# Designing a minibinder for an archaeal cytidylate kinase

A phenylalanine on one of the target's helices gives this site its character: a flat, greasy ring with a methionine and a glycine close by, in a surface otherwise crowded with charged side chains. A binder here has to satisfy both kinds of neighbor. The target is cytidylate kinase from an archaeon, an enzyme that transfers phosphate to CMP, and the binder is a small helical protein.

Target sequence: MIITISGPPGSGKSTLSKKLSSQLGMELISMGDIFRKMAEDRCMSLEEFGILASSNEEIDRKLDESQQKIAKEKDNIILESRLSGFLVDANLKIWLKASLETRAERIANRENKPVSSALDETLERSKCEAQRYLDYYNIDVSDLSVYDLVIDSAKWSPDEITEIVAKAVSYLP

Starting binder sequence: MRLSDEEIRRLMAEAYRAIARANGGDEEEARAFYRNVRHYLVDFRGEDRDPLAGFTFEEFKALVRELAQ

Predicted complex (target, then binder):
């Protein structure tokens, strides 16, 4: 079983992924885990590798390739990333959404910054990610039709979302 | 040991300056680099705090110029 949990920053992906991993006994693999592993493999600090990656378009492609490879080689995993559902074959693809205002508030509280700053950064980052996927893969990331479930994380509690997803998994072959 | 926020900002500016010398750089390239550093150092640190909190693109440019002296 391979599940992808995706969505924009502040959508609640991390909370859902952890709860679902615990409840279903599935290994949780985040994009951050992949990035840390790449830094370790190159004998670099995370800071040095992050700065190297910032001038090297191939690092983004290697991260995307790594998650695709993991999905082919591992089983019983949850892949958490912003956009993995577009690139990875999975048995269940979930998109968590929340309004831009809700996400900006969550990020601002988490990072102890003004809501206006969180809003501006979230918008700018979304544009950059969308452009990268269009340029590299000819993928329109606004087209959520690849996702099996699109769930509003502001409407449902984390426990309720976990139960909804666990129920959906019970119907899969 | 983790780097301080100031050490990270300086490392970032030094790296860009080296890249700009080697390949040329304009404001659009500087902005792309700044955004990419935020992507890798902020988004992939998990639940750790933002080490670039309050560090604007204008401040990044100023630091790059300071190092060029």
């Amino acid at each position: 079983m391979i599940i992808t949990i995706s969505g924009p920053p502040g959508s609640g992906k991390s909370t859902l992924s952890k709860k679902l991993s615990s409840q279903l006994g599935m290994e949780l693999i985040s994009m951050g885990d992949i990035f840390r592993k790449m830094a370790e493999d190159r004998c670099m600090s995370l800071e040095e590798f992050g700065i190297l990656a910032s001038s090297n378009e191939e690092i983004d492609r290697k991260l995307d390739e790594s998650q695709q490879k993991i999905a082919k080689e591992k089983d019983n995993i949850i892949l958490e990333s912003r956009l993995s559902g577009f690139l990875v074959d999975a048995n269940l693809k979930i998109w968590l959404k929340a309004s831009l205002e809700t996400r900006a508030e969550r990020i601002a509280n988490r990072e102890n910054k003004p809501v206006s700053s969180a809003l501006d950064e979230t918008l700018e980052r979304s544009k950059c990610e969308a452009q990268r996927y269009l340029d590299y893969y000819n993928i329109d990331v606004s087209d959520l039709s690849v996702y099996d479930l699109v769930i509003d994380s502001a409407k449902w509690s984390p426990d309720e979302i976990t139960e909804i997803v666990a129920k959906a998994v019970s119907y899969l072959p | 040991m983790r780097l301080s926020d100031e050490e990270i900002r300086r490392l970032m500016a030094e790296a860009y300056r080296a890249i700009a010398r080697a390949n040329g750089g304009d404001e659009e390239e500087a902005r792309a680099f700044y955004r990419n550093v935020r992507h890798y150092l902020v988004d992939f640190r998990g639940e750790d705090r933002d080490p670039l909190a309050g560090f604007t693109f204008e401040e990044f440019k100023a630091l790059v110029r300071e190092l060029a002296q």

The structures below, and every judgment of better or worse, were computed by a model; nothing was measured.

The phenylalanine is the target's F35, and its neighbors are M31 and G32. In the starting design, the binder's second helix did most of the work. Its F44 packed on that greasy patch, and its Y40 lay alongside, touching F35, G50, A53 and S54 and hydrogen-bonding to D60. Around them, binder R35 paired with the target's E124, binder D43 with R125, and binder R45 with E47. The first helix added lighter contacts, including I8 on E47 and L11 on I51. Each mutant below changed the binder only and was compared with the reference, meaning the best design up to that point.

## 1. M12P

The first mutant carried one substitution, M12P, in the binder's first helix. The predicted verdict was a plain loss, so the starting design remained the reference.

M12 had only grazed the target's I51, so there was little contact to lose. The model could not place P12 against the target with confidence. Proline fits poorly inside a helix, and a disturbed first helix may have mattered more than the missing touch on I51.

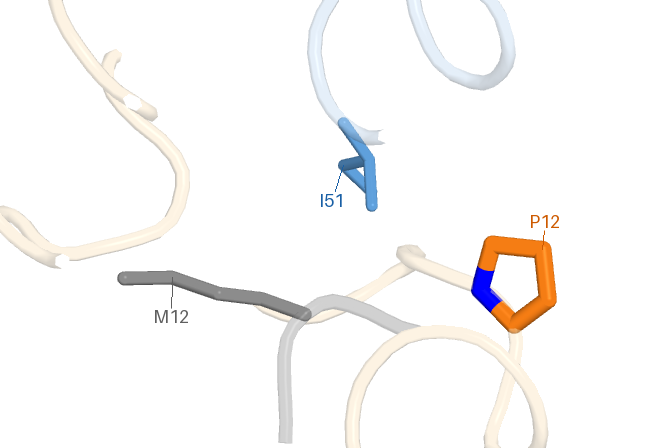
M12P in the binder, laid onto the earlier design's pose, with the old side chain in gray, the new one in orange and the target's I51 in blue. These views use one predicted model apiece and draw its polar contacts as dashes; some don't hold up in repeat predictions, and the text doesn't count them.

## 2. R35Y

The next substitution, R35Y, sat in the second helix. With it in place, the binder plausibly binds the target better, a plain predicted gain, and the mutant became the new reference.

R35 had packed on the target's E124 and C128 and formed a salt bridge with E124. Y35 gave up that charge pairing but kept a hydrogen bond to E124, and it packed on E121, E124, R125 and C128. Binder R31 now formed a salt bridge with E124, while V37 reached I51 and Y40 reached L63. A likely reason for the gain is that the broad aromatic ring covered more of the surface while its hydroxyl still served E124.

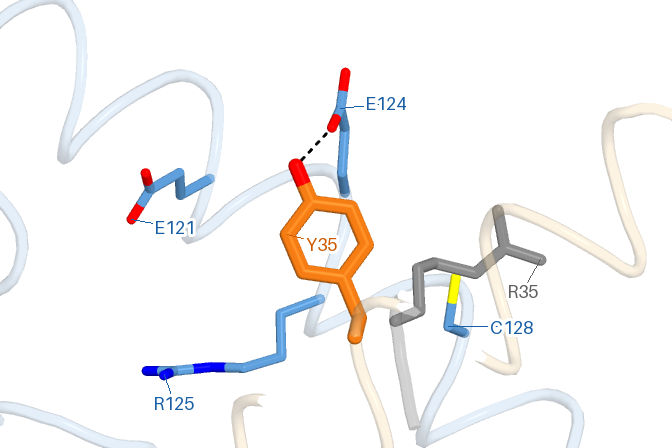
R35Y in the binder, beside the target's E121, E124, R125 and C128.

## 3. Y35Q + F44L

This mutant combined Y35Q with F44L, both in the second helix. It probably binds less strongly than the reference, by a plain margin in the prediction, and it was not carried forward.

Y35 had touched four target residues; Q35 packed only on E121 and lost the hydrogen bond to E124. At the other position, F44 had packed on M31, G32 and F35, with its backbone hydrogen-bonded to R36. L44 kept M31 and F35 but lost G32 and the backbone bond. Binder R31 also lost its salt bridge with E124, although D43 gained one with the target's R82. Glutamine has no ring to spread over this surface, which may explain part of the loss, but the pair cannot be separated here.

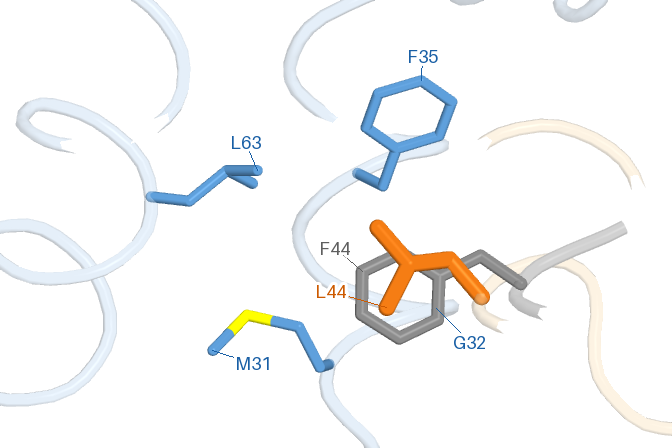
F44L in the binder, beside the target's M31, G32, F35 and L63.

## 4. F33E

F33E replaced an aromatic residue near the start of the second helix with an acidic one. The mutant was predicted to be a far weaker binder than the reference, which stayed as it was.

F33 had packed on the target's S54 and S55. E33 had no reliably modelled position there, so no replacement contact can be described. The probable problem is the swap of a large hydrophobic ring for a smaller, negatively charged side chain that could not fill the same space.

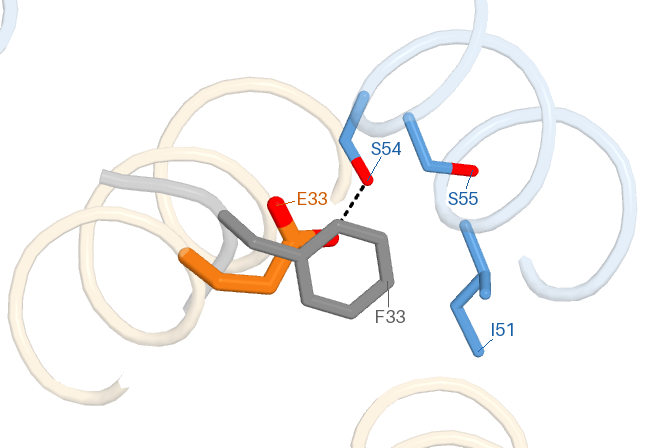
F33E in the binder, beside the target's I51, S54 and S55.

## 5. Y40M

Y40M changed the tyrosine that lay next to the greasy patch. With this substitution applied, predicted binding went down plainly, and Y40 was kept.

The packing hardly changed: M40 still touched the target's F35, G50, A53 and L63, just as Y40 had. What disappeared was the hydrogen bond to D60. Methionine is hydrophobic and flexible enough to fill the space, but it has no hydroxyl to offer D60, and that is the simplest explanation for the loss.

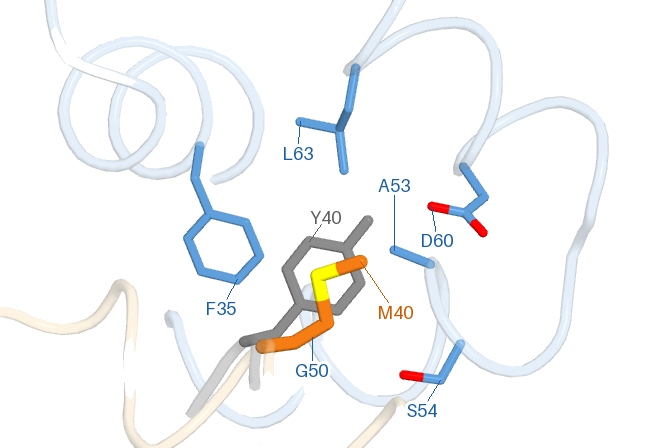
Y40M in the binder, beside the target's F35, G50, A53, S54, D60 and L63.

## 6. H39I + Y40E

Two adjacent residues changed together: H39I and Y40E. Predicted binding strength seemed far lower than for the reference, so neither substitution was carried forward.

H39 had hydrogen-bonded to the target's E129, and Y40 had combined its packing on F35, G50, A53 and L63 with the bond to D60. Neither I39 nor E40 could be placed with confidence. An acidic side chain at position 40 would suit neither the greasy surface nor the negatively charged D60, which may have contributed. How much of the damage came from H39I remains unknown.

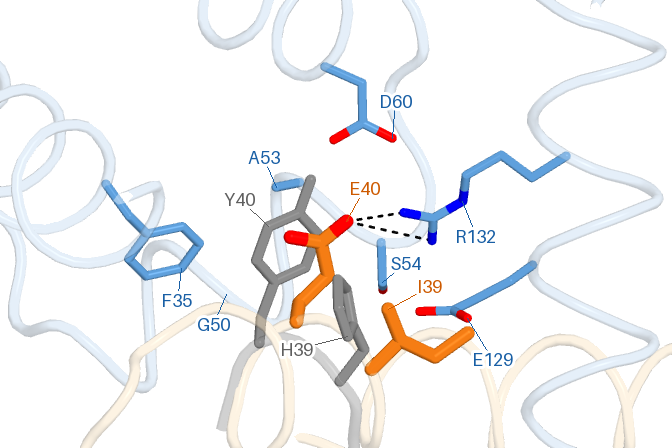
H39I and Y40E in the binder, beside the target's F35, G50, A53, S54, D60, E129 and R132.

## 7. F44I

F44I returned to the residue facing the greasy patch, this time alone. The predicted verdict was a large loss, and the reference kept F44.

F44 had packed on the target's M31, G32 and F35, and its backbone had hydrogen-bonded to R36. The model offered no dependable placement for I44. Since isoleucine is also hydrophobic, greasiness alone was evidently not enough for the model. Its bulk branches close to the backbone, so it may have filled this spot poorly.

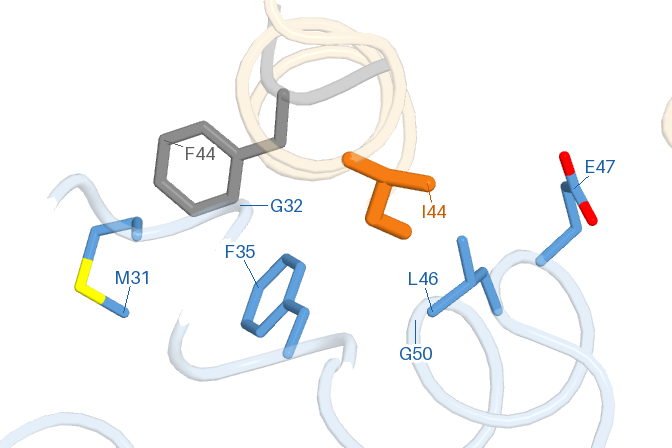
F44I in the binder, beside the target's M31, G32, F35, L46, E47 and G50.

## 8. D43Q + R45I

D43Q and R45I removed two charges from the end of the second helix. With both in place, the binder plausibly binds the target much worse, according to the prediction, and the mutant was set aside.

D43 had formed a salt bridge with the target's R125, despite lying near the like-charged E129. R45 had formed one with E47. Neither Q43 nor I45 was confidently positioned. Both new side chains are uncharged and could not have restored those salt bridges, a reasonable explanation for the pair but not a way to divide the blame.

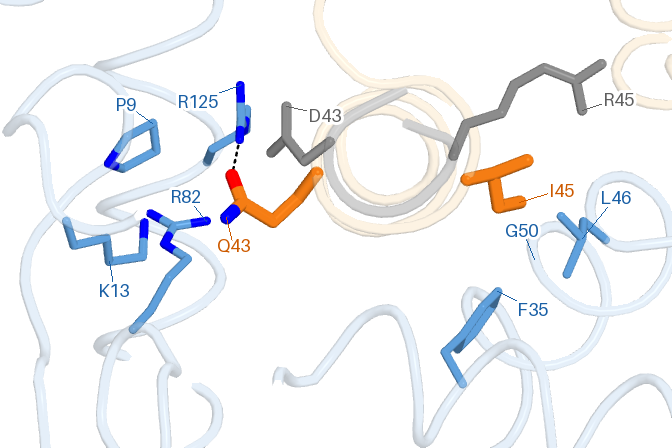
D43Q and R45I in the binder, beside the target's P9, K13, F35, L46, G50, R82 and R125.

## 9. L11K + H39R

This mutant joined L11K in the first helix to H39R in the second. It probably binds more strongly than the reference, a plain predicted gain, and both substitutions were carried forward.

L11 had packed on the target's E48 and I51, whereas K11 made only slight contact with them. H39 had hydrogen-bonded to E129; R39 instead formed a salt bridge with D60, though it also sat near the positively charged R132. The new pairing with D60 is the more visible candidate for the gain, since arginine's positive charge suits an aspartate. The two changes were never tested apart, however.

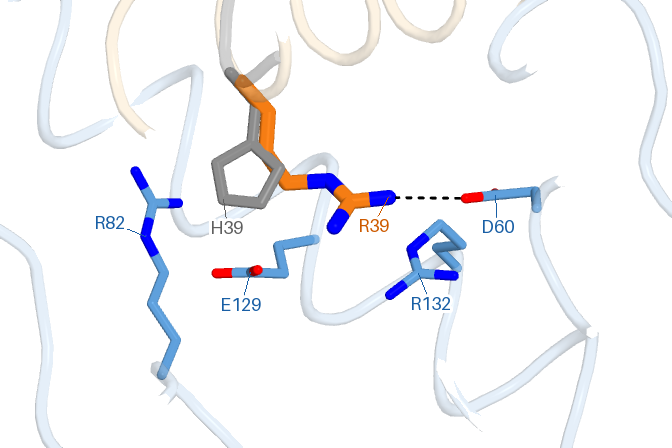
H39R in the binder, beside the target's D60, R82, E129 and R132.

## 10. N36D + F44M

N36D and F44M were tried together in the second helix. The mutant was predicted to be a far weaker binder than the reference, and N36 and F44 both stayed.

N36 had packed on the target's S54 and hydrogen-bonded to D60. D36 kept the S54 contact and formed a salt bridge with R132, but the bond to D60 was gone. M44 still packed on M31 and F35, yet lost G32 and the backbone hydrogen bond to R36. Binder Y40 also stopped packing on D60. Placing a new negative charge near D60 may have been costly, though F44M could equally have done harm.

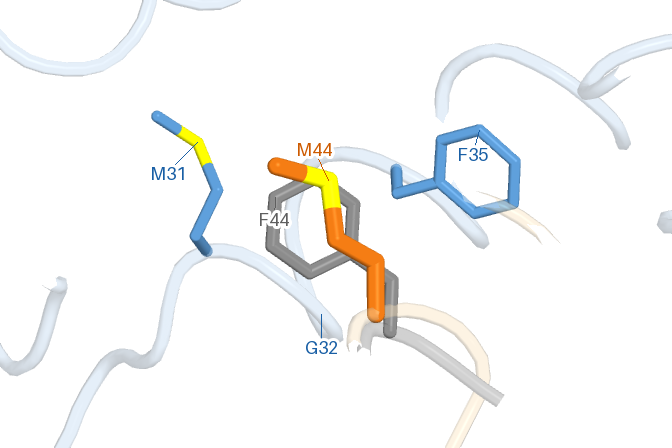
F44M in the binder, beside the target's M31, G32 and F35.

## 11. V37N + D43S

Here V37N and D43S changed two more positions on the second helix. With both applied, predicted binding went down sharply, and the reference did not change.

V37 had packed on the target's I51, with its backbone hydrogen-bonded to S54. D43 was by now forming salt bridges with both R82 and R125. Neither N37 nor S43 had a trustworthy modelled position. A polar asparagine is a poorer partner for I51, and serine has no charge for the two arginines, so either change could have hurt.

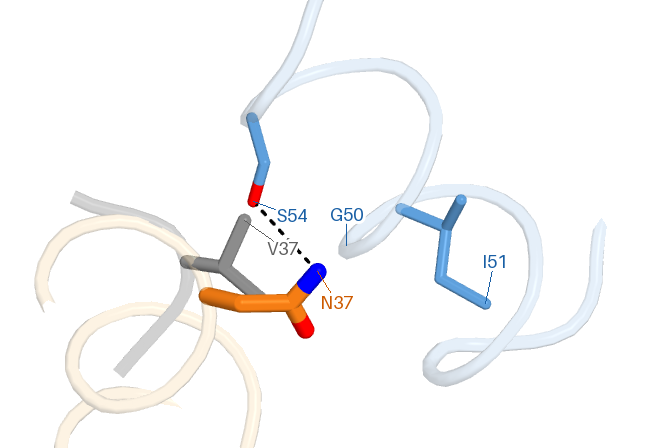
V37N in the binder, beside the target's G50, I51 and S54.

## 12. D43S

D43S was then tested alone. Predicted binding strength seemed plainly lower than for the reference, so D43 was retained.

S43 hydrogen-bonded to the target's R125 but lost the salt bridges with R82 and R125. Other contacts were reshuffled: binder N36 gained a side-chain hydrogen bond to the backbone of S54 but lost its bond to D60, and Y35 no longer packed on R125. The missing negative charge opposite two arginines probably explains the decline. It was smaller than the decline with V37N added, hinting that V37N did further harm.

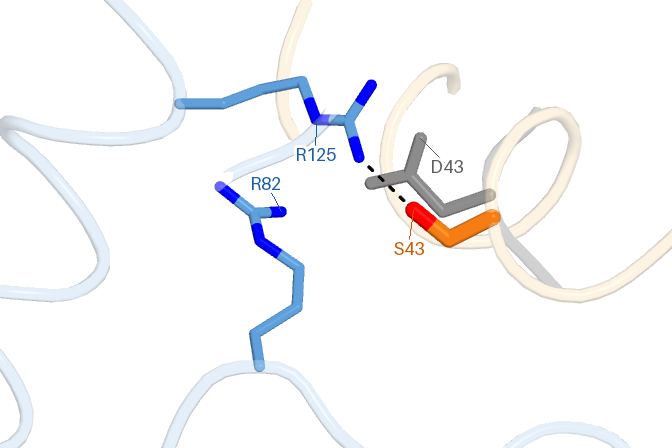
D43S in the binder, beside the target's R82 and R125.

## 13. A32R + F44L

This mutant paired A32R, near the start of the second helix, with F44L at the greasy patch. The predicted verdict was a plain gain, and the mutant became the new reference.

A32 had barely met the target's C128. R32 packed on it and added a salt bridge with D135. L44 kept its packing on M31 and G32 and the backbone hydrogen bond to R36, but gave up F35. The added charge pairing with D135 may account for the improvement; whether F44L helped, or was merely tolerated, cannot be told from the pair.

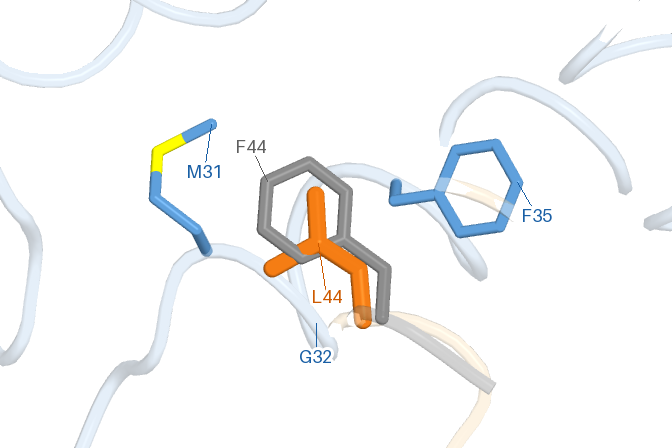
F44L in the binder, beside the target's M31, G32 and F35.

## 14. R39S

R39S replaced the second helix's arginine with a small, neutral residue. With it in place, the binder plausibly binds the target much worse, again by prediction, and R39 was kept.

R39 had formed salt bridges with the target's D60 and D64. S39 formed a hydrogen bond to E129 instead. Several contacts appeared elsewhere, including a salt bridge between binder K11 and E48, but Y35 lost its hydrogen bond to E124 and N36 lost its bond to D60. Serine's lack of positive charge beside two aspartates is the likeliest cause.

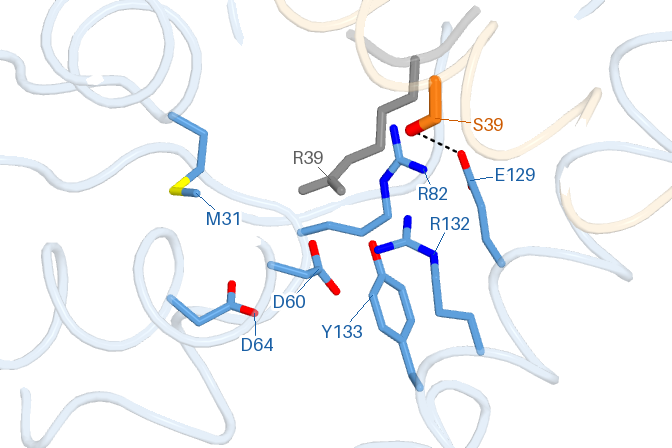
R39S in the binder, beside the target's M31, D60, D64, R82, E129, R132 and Y133.

## 15. M12L + R45Y

The mutant here joined M12L in the first helix to R45Y at the end of the second. It probably binds far less strongly than the reference, on the model's prediction, and was not carried forward.

L12 improved on M12's light touch by packing on the target's I51. Y45 hydrogen-bonded to E47, but R45's salt bridge and packing there were lost, as was its backbone hydrogen bond to R36. The whole binder also shifted: F33 moved onto I51, while R32 lost C128 and its salt bridge with D135. Tyrosine's lack of positive charge opposite E47 may have contributed, but the shift and the paired edits prevent a firmer conclusion.

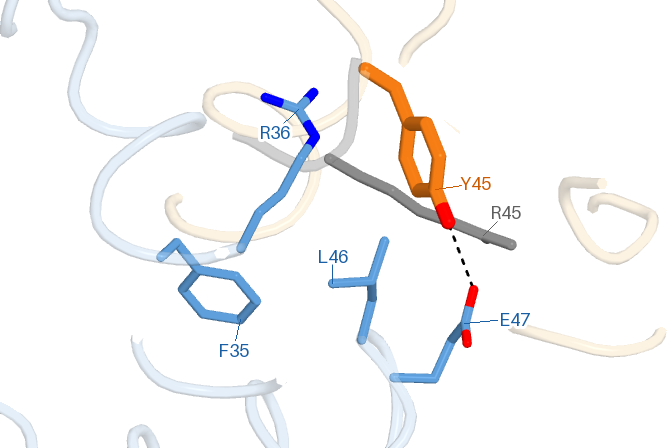
R45Y in the binder, beside the target's F35, R36, L46 and E47.

## The final design

The best design overall was the A32R + F44L mutant, which also carried R35Y, L11K and H39R. It was predicted to bind far better than the starting design.

Final binder sequence: MRLSDEEIRRKMAEAYRAIARANGGDEEEARRFYYNVRRYLVDLRGEDRDPLAGFTFEEFKALVRELAQ

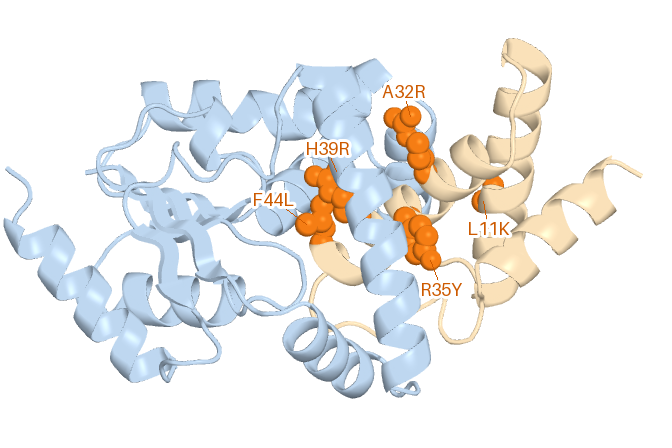
The whole final complex, with the target in pale blue, the binder in pale orange and the side chains that differ from the start as orange spheres.

## What this target wants from a binder

The predictions favor a second helix that covers the target's greasy patch and matches the charges around it. Position 40 wants tyrosine, which packs beside F35 and hydrogen-bonds to D60; methionine kept the packing but not the bond, and still lost. Position 35 favored tyrosine over arginine. Glutamine there fared worse, though only alongside another change. Position 33 wants a large hydrophobic residue against S54 and S55, not an acid.

Position 44 needs a hydrophobic side chain of the right shape for M31 and G32. Phenylalanine worked, and leucine was accepted in the final design, but isoleucine alone was strongly disfavored. Leucine's earlier loss and methionine's both came in pairs, so they are weaker evidence.

Charge should be placed to oppose the target's own. The predictions favor arginine at 39 facing D60 and D64, and aspartate at 43 facing R125. Arginine at 45 toward E47 and at 32 toward D135 also look useful, but those positions were tested only in combination. N36 and V37 are best left alone on similarly shared evidence. In the first helix, proline at 12 is best avoided, while the value of lysine at 11 remains open, since its contacts were slight.